Mutating a nanobody against an Rrf2 family protein

The target is an Rrf2 family protein from Lentisphaera.

Target sequence: MRLNLKTDYALRILLHAAKNKEKLITSTEVSERYNITQANVTQIVNALKKKGYLNVKRGRYGGGFTLSDPPEEMRIGNIIKDIEPDLDLVQCFNNERNTCPVIDSCKLAGLMYSGLNAFLEKMNEQTLADII

Starting nanobody, numbered sequentially along the chain: QVQLVESGGGLVQAGGSLRLSCAASGAIDSLLRMTWFRQAPGKEREFVAAVNLRTGILTYLPSVKGRFTISRDNAKNTVYLQMSSLKPEDTAVYYCGGIEGGYTKDAEDYDYWGQGTQVTVSS

Computed backbone of the complex, before any changes:
């Protein structure tokens, strides 16, 4: 089992911003430091802004971004839950595309949901500040 | 343009409780944070509590944590500050601030302000 590559990049971007919370972070410095294409950095920063995790600022001498909240309050499991697109471990999790014929009594869906919650709870034992 | 209107201030004895409200209207979709500040006479505006409107993350001034609770009602576009165990040092004008931008405790960075509501805690 693996997280989406964009989720990994998003966590790296947030960790970088947490390490440097007193300055604007540029997409270029992230691209160079973490070996992520400029296009991917821009896409992920915009997604994080829309979800409320980053503020993007325009500047006279270049733009940048900062964290929206103190890293001590940003729980890793909550971030993963908000960003990772494929947390539907079985088709029964996705109500819009659910084709499971036994949706109301599916023990497999219940087990998978419990495992997902345990994973997110474990990740929520740490904040961004705890893992810089 | 965002308009912020505070209410719920008043006079209360030490140990008492008050609930402040901040109703937001106008172009509110752009707001990221709504924040309570307070200003005692002769002092600068001091950060009290904030809510990130998209993530739900709450932030408190350490001296009020456990006594004050910030919350929101999205249907009414209103943020509340439930204050309990009030002390005379909590006496101030309480302001609701709004920002489209990021994390800051600095009042100077806020784009929108209400007119304030007086809270007076008598000993």
């Amino acid at each position: 089992m693996r997280l989406n590559l964009k989720t990994d990049y998003a966590l790296r971007i947030l960790l970088h911003a947490a390490k440097n919370k007193e300055k604007l972070i540029t997409s270029t410095e992230v691209s160079e430091r973490y070996n992520i294409t400029q296009a991917n950095v821009t896409q992920i920063v915009n997604a994080l802004k829309k979800k409320g995790y980053l503020n993007v600022k325009r500047g006279r001498y270049g733009g940048g971004f900062t964290l929206s909240d103190p890293p001590e309050e940003m729980r890793i499991g909550n971030i993963i839950k908000d960003i990772e697109p494929d947390l539907d471990l079985v088709q029964c999790f996705n109500n819009e595309r659910n084709t499971c014929p036994v949706i109301d009594s599916c023990k497999l869906a219940g087990l998978m949901y419990s495992g997902l919650n345990a994973f997110l709870e474990k990740m929520n034992e740490q904040t961004l500040a705890d893992i810089i | 343009q965002v308009q912020l209107v505070e209410s719920g201030g008043g006079l209360v004895q030490a140990g008492g409780s008050l609930r402040l409200s901040c109703a937001a209207s106008g172009a509110i979709d752009s707001l990221l944070r709504m924040t309570w500040f307070r200003q005692a006479p002769g002092k600068e505006r001091e950060f009290v509590a904030a809510v990130n409107l998209r993530t739900g993350i709450l932030t408190y001034l350490p001296s009020v944590k456990g006594r004050f609770t910030i919350s929101r009602d999205n249907a009414k576009n209103t943020v509340y500050l439930q204050m309990s165990s009030l002390k005379p040092e909590d006496t101030a004008v309480y302001y609701c601030g709004g920002i489209e931008g990021g994390y800051t405790k600095d009042a100077e960075d806020y784009d929108y302000w209400g007119q304030g509501t007086q809270v007076t805690v008598s000993s």

Every structure here is computed, and every outcome comes from comparing predicted interfaces rather than from measurement.

Does Thr55Leu make this binder stickier to the target? No, it is predicted to be about equally sticky. In the binder's CDR2 loop, Thr55 rests against target Gly52 and Tyr53, and leucine does the same. Elsewhere the binder gains contacts with target Lys49 and Lys57 and loses one with Met74. The starting design remains the parent, the best design so far, on which the next trial builds.

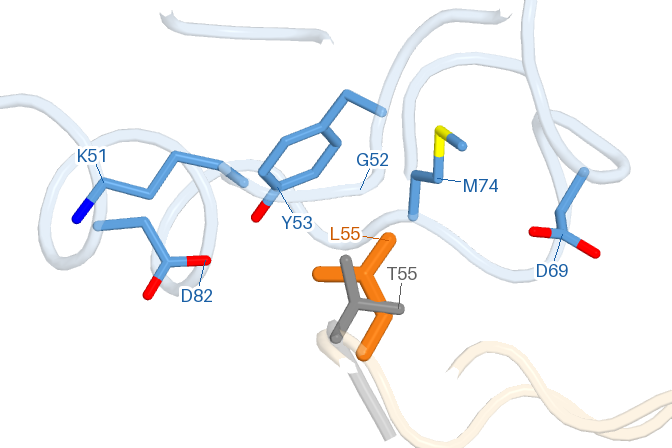
Thr55Leu is shown with the old side chain in gray, the new one in orange, and target residues including Gly52, Tyr53 and Met74 in blue. Only one of the repeated predictions is pictured each time, with dashes for its possible hydrogen bonds; the discussion ignores those that don't recur across predictions.

Should we prioritize Arg54Asn when choosing which binders to make? No, predicted binding falls. Arg54, also in CDR2, lies against target Lys51 and Gly52, and with asparagine the binder cannot be placed reliably. The shorter side chain may be unable to cover that surface.

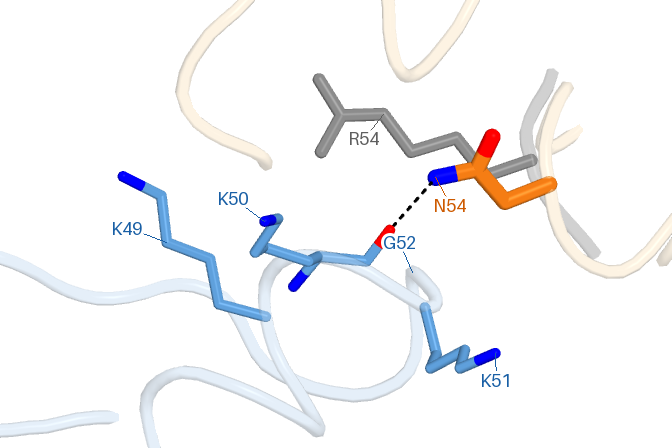
Arg54Asn is shown beside target Lys49, Lys50, Lys51 and Gly52.

Consider Gly102Asp, in CDR3. Does it raise, lower, or preserve binding? It roughly preserves predicted binding. The glycine backbone hydrogen-bonds to target Asn55, whereas aspartate instead forms a salt bridge with target Lys57. The exchange appears to be about even, and the parent keeps its glycine.

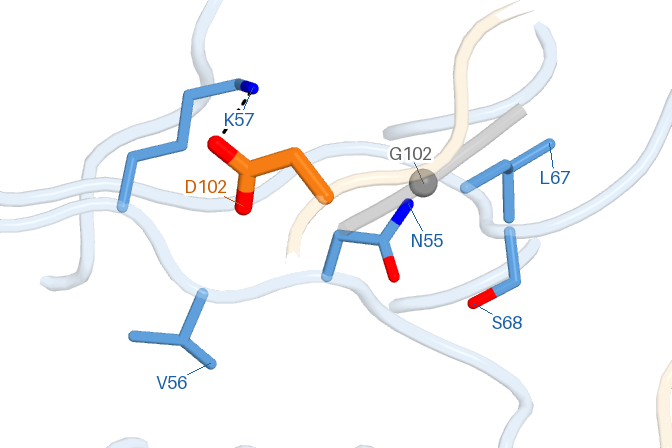
Gly102Asp is shown with target residues including Asn55, Val56 and Lys57.

Could Leu32Ala cost the binder some of its grip? No, the modelled grip stays much as before. This CDR1 leucine only grazes target Gly52, Asn55 and Ser68, and alanine makes no consistent contact. There is probably little to lose here, and the parent is unchanged.

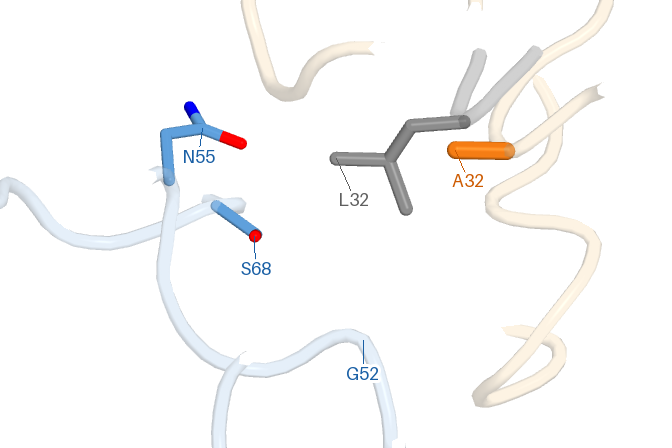
Leu32Ala is shown near target Gly52, Asn55 and Ser68.

Does Thr55Val make the binder stickier? No, it is predicted to be far less sticky. Threonine sits against target Gly52 and Tyr53, but the valine variant yields no trustworthy complex. Valine has nearly the same shape, with a methyl in place of the hydroxyl, so that polar group may matter. Yet leucine is tolerated, so greasiness alone cannot be the explanation.

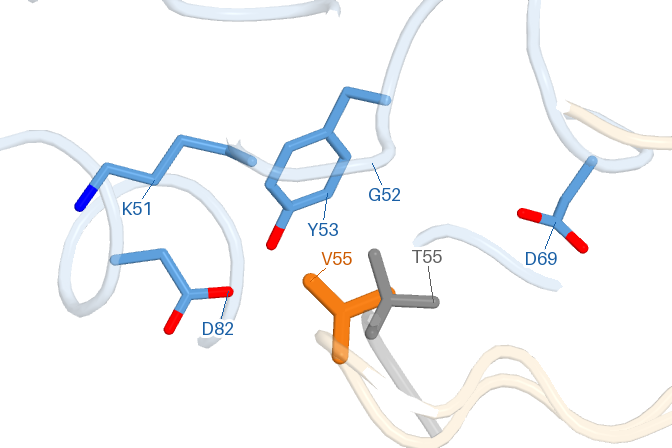
Thr55Val is shown with target residues including Lys51, Gly52 and Tyr53.

Should Ala107Glu be a priority? No, expected binding falls. Neither alanine nor glutamate at this CDR3 position keeps in touch with the target, so the contacts do not explain the loss.

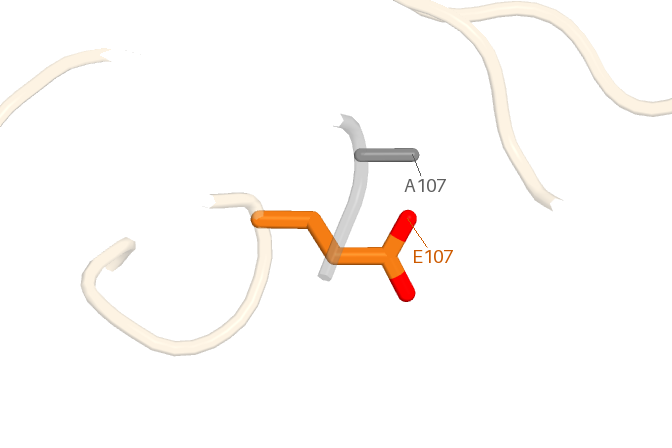
Ala107Glu is shown with no target residue close enough to draw.

Consider Thr55Pro. Does binding rise, fall, or hold? It is predicted to fall sharply. Threonine's fit against target Gly52 and Tyr53 gives way to an uncertain placement of the binder. Proline restricts the backbone and removes its amide hydrogen, either of which could distort CDR2.

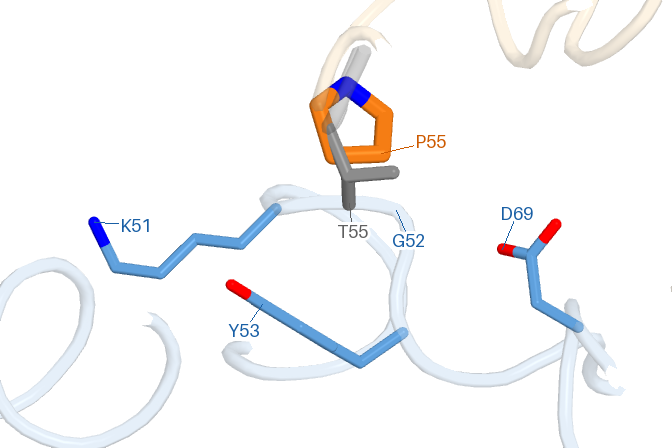
Thr55Pro is laid onto the parent's pose, beside target Lys51, Gly52, Tyr53 and Asp69.

Could Leu58Ile loosen the binder's grip? No, the predicted grip tightens. Both side chains at this CDR2 position merely brush target Glu73, and binder Tyr103 even loses its packing against target Ser68, so the contacts leave the gain unexplained. Leu58Ile is carried forward in the new parent.

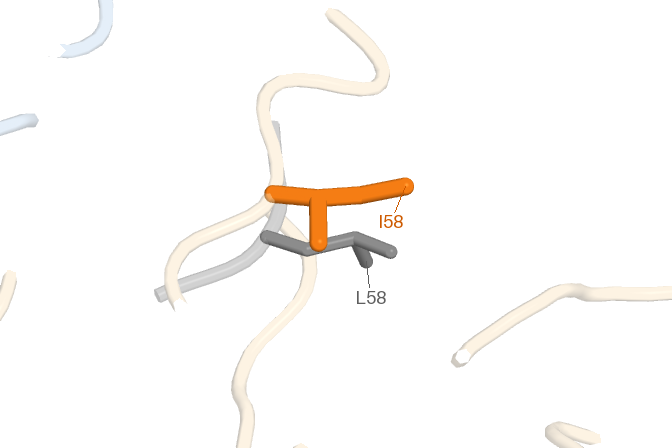
Leu58Ile is shown with no target residue within drawing range.

Does Asn52Tyr make this parent stickier? No, the prediction is far less sticky. The binder's Asn52, in CDR2, hydrogen-bonds to both the backbone of target Gly52 and target Asp69, and also nestles against the latter. With tyrosine, no convincing complex emerges. A bulky ring probably cannot reproduce the bridge that the small amide makes.

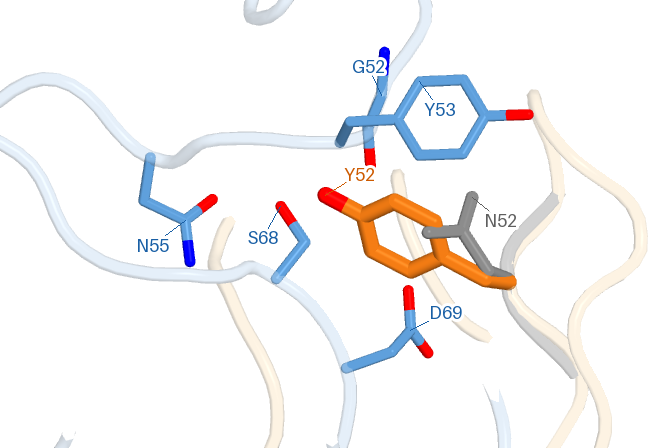
Asn52Tyr is laid onto the parent's pose, with target residues including Gly52, Ser68 and Asp69.

Should we put Thr55Gln high on the list to make? No, computed binding falls steeply. Where threonine lies against target Gly52 and Tyr53, glutamine leaves the binder's position in doubt. Polarity alone seems insufficient, and this side chain may be too long for the site.

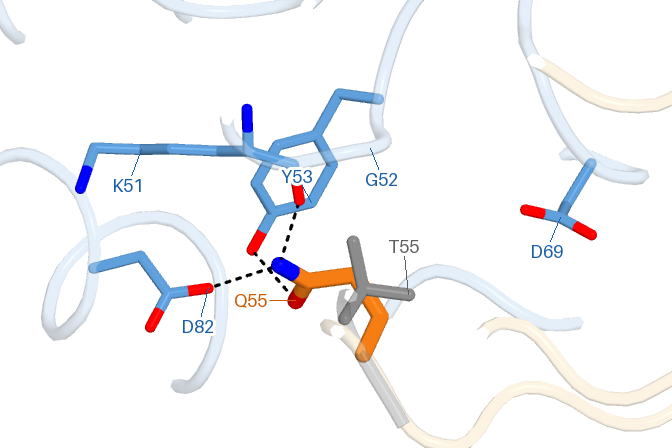
Thr55Gln is shown with target residues including Gly52, Tyr53 and Asp82.

Consider Thr55Asn. Does it raise, lower, or preserve binding? It raises predicted binding. Asparagine keeps threonine's contact with target Tyr53 and adds hydrogen bonds to the backbone of target Lys51 and Gly52. It is one carbon shorter than glutamine, which plausibly puts its amide at a suitable distance from that backbone. The parent becomes Thr55Asn+Leu58Ile.

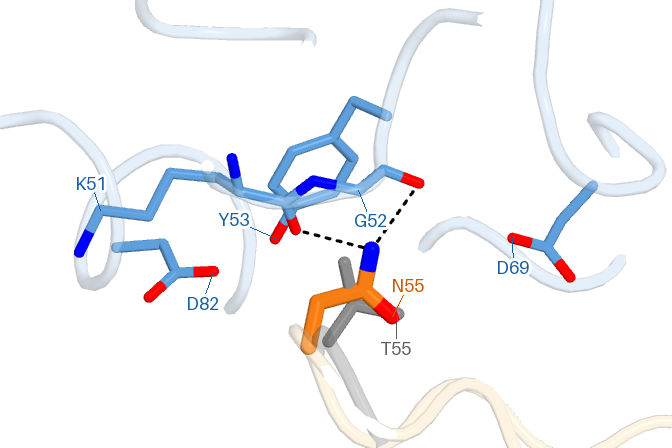
Thr55Asn is shown with target residues including Lys51, Gly52 and Tyr53.

Could Thr104Arg cost the binder some grip? Yes, the modelled grip loosens. In this parent, Thr104 of CDR3 has no lasting contact with the target, while arginine brings a positive charge close to target Lys57. Repulsion is a likely cause, and the threonine stays.

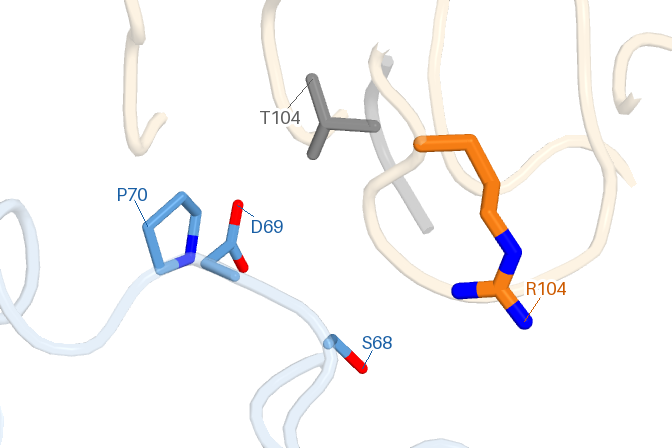
Thr104Arg is shown near target Ser68, Asp69 and Pro70.

Does Gly101Asn make the binder stickier? Yes, it is predicted to be stickier. This CDR3 glycine hardly reaches target Asn55, but asparagine settles against it and hydrogen-bonds to the backbone of target Val56 in the same strand. Binder Leu32, Thr59 and Tyr103 also gain packing against target Gly52, Pro70 and Ser68, respectively, suggesting that the new anchor helps seat all three loops. The mutation joins the parent.

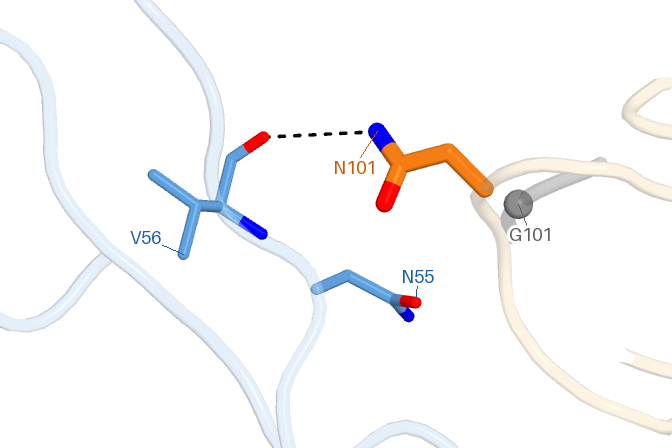
Gly101Asn is shown beside target Asn55 and Val56.

Should we prioritize Gly102Lys? No, expected binding drops a long way. The glycine's backbone hydrogen bond to target Asn55 is replaced by a glancing contact, and binder Leu32, Arg54 and Thr59 lose their packing against target Gly52, Lys51 and Pro70, respectively. Since an earlier parent tolerates aspartate here, paired with target Lys57, the trouble may be lysine's positive charge more than the loss of glycine.

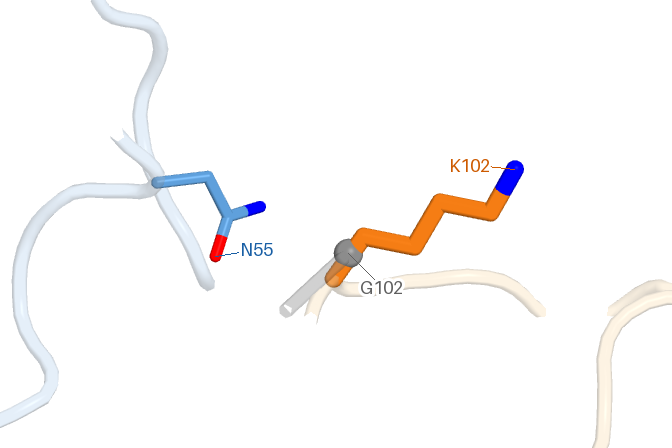
Gly102Lys is shown beside target Asn55.

Consider Asn55Ile in the binder. Does binding rise, fall, or hold? It is predicted to fall greatly, so asparagine stays. Isoleucine still lies against target Gly52 and Tyr53, but its side chain cannot hydrogen-bond to their loop. Binder Arg54 also loses a hydrogen bond to the backbone of target Lys49, while binder Ile57 and Thr59 lose packing against target Tyr53 and Glu73. The amide therefore seems to steady much of CDR2.

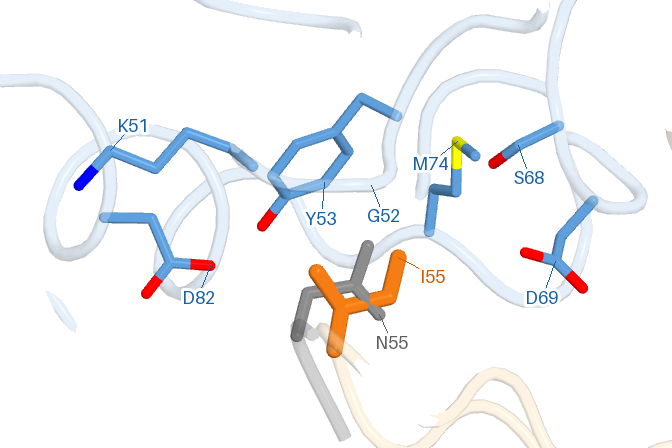
Asn55Ile is shown with target residues including Lys51, Gly52 and Tyr53.

The best design overall is Thr55Asn+Leu58Ile+Gly101Asn, which has a confidently modelled interface and is predicted to bind far better than the starting nanobody.

Final sequence: QVQLVESGGGLVQAGGSLRLSCAASGAIDSLLRMTWFRQAPGKEREFVAAVNLRNGIITYLPSVKGRFTISRDNAKNTVYLQMSSLKPEDTAVYYCGGIENGYTKDAEDYDYWGQGTQVTVSS

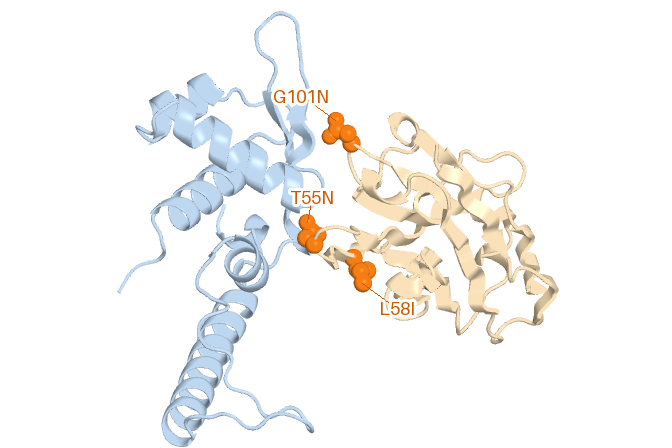
The whole final complex is shown with the target in pale blue, the binder in pale orange, and the side chains of Thr55Asn+Leu58Ile+Gly101Asn as orange spheres.

So what does this target want from a binder? The predictions favor short amides that hydrogen-bond to its backbone: binder Asn52 and Asn55 around target Lys51 and Gly52, and binder Asn101 at target Val56. They also prefer the long Arg54 to asparagine and, for unclear reasons, isoleucine to leucine at binder position 58. In the final model, target Asp69 takes a salt bridge from binder Arg33 and hydrogen bonds from binder Asn52 and Thr104. Binder Ile57, Thr59 and Tyr103 supply the surrounding packing, though no trial tests these three or Arg33.

The predictions disfavor a bulky ring at binder position 52, glutamate at 107, and positive charge at 102 or 104, probably because of target Lys57. Binder position 55 is especially selective: asparagine does best and leucine matches threonine, while valine, proline, glutamine and isoleucine each fall far below their parent in predicted binding.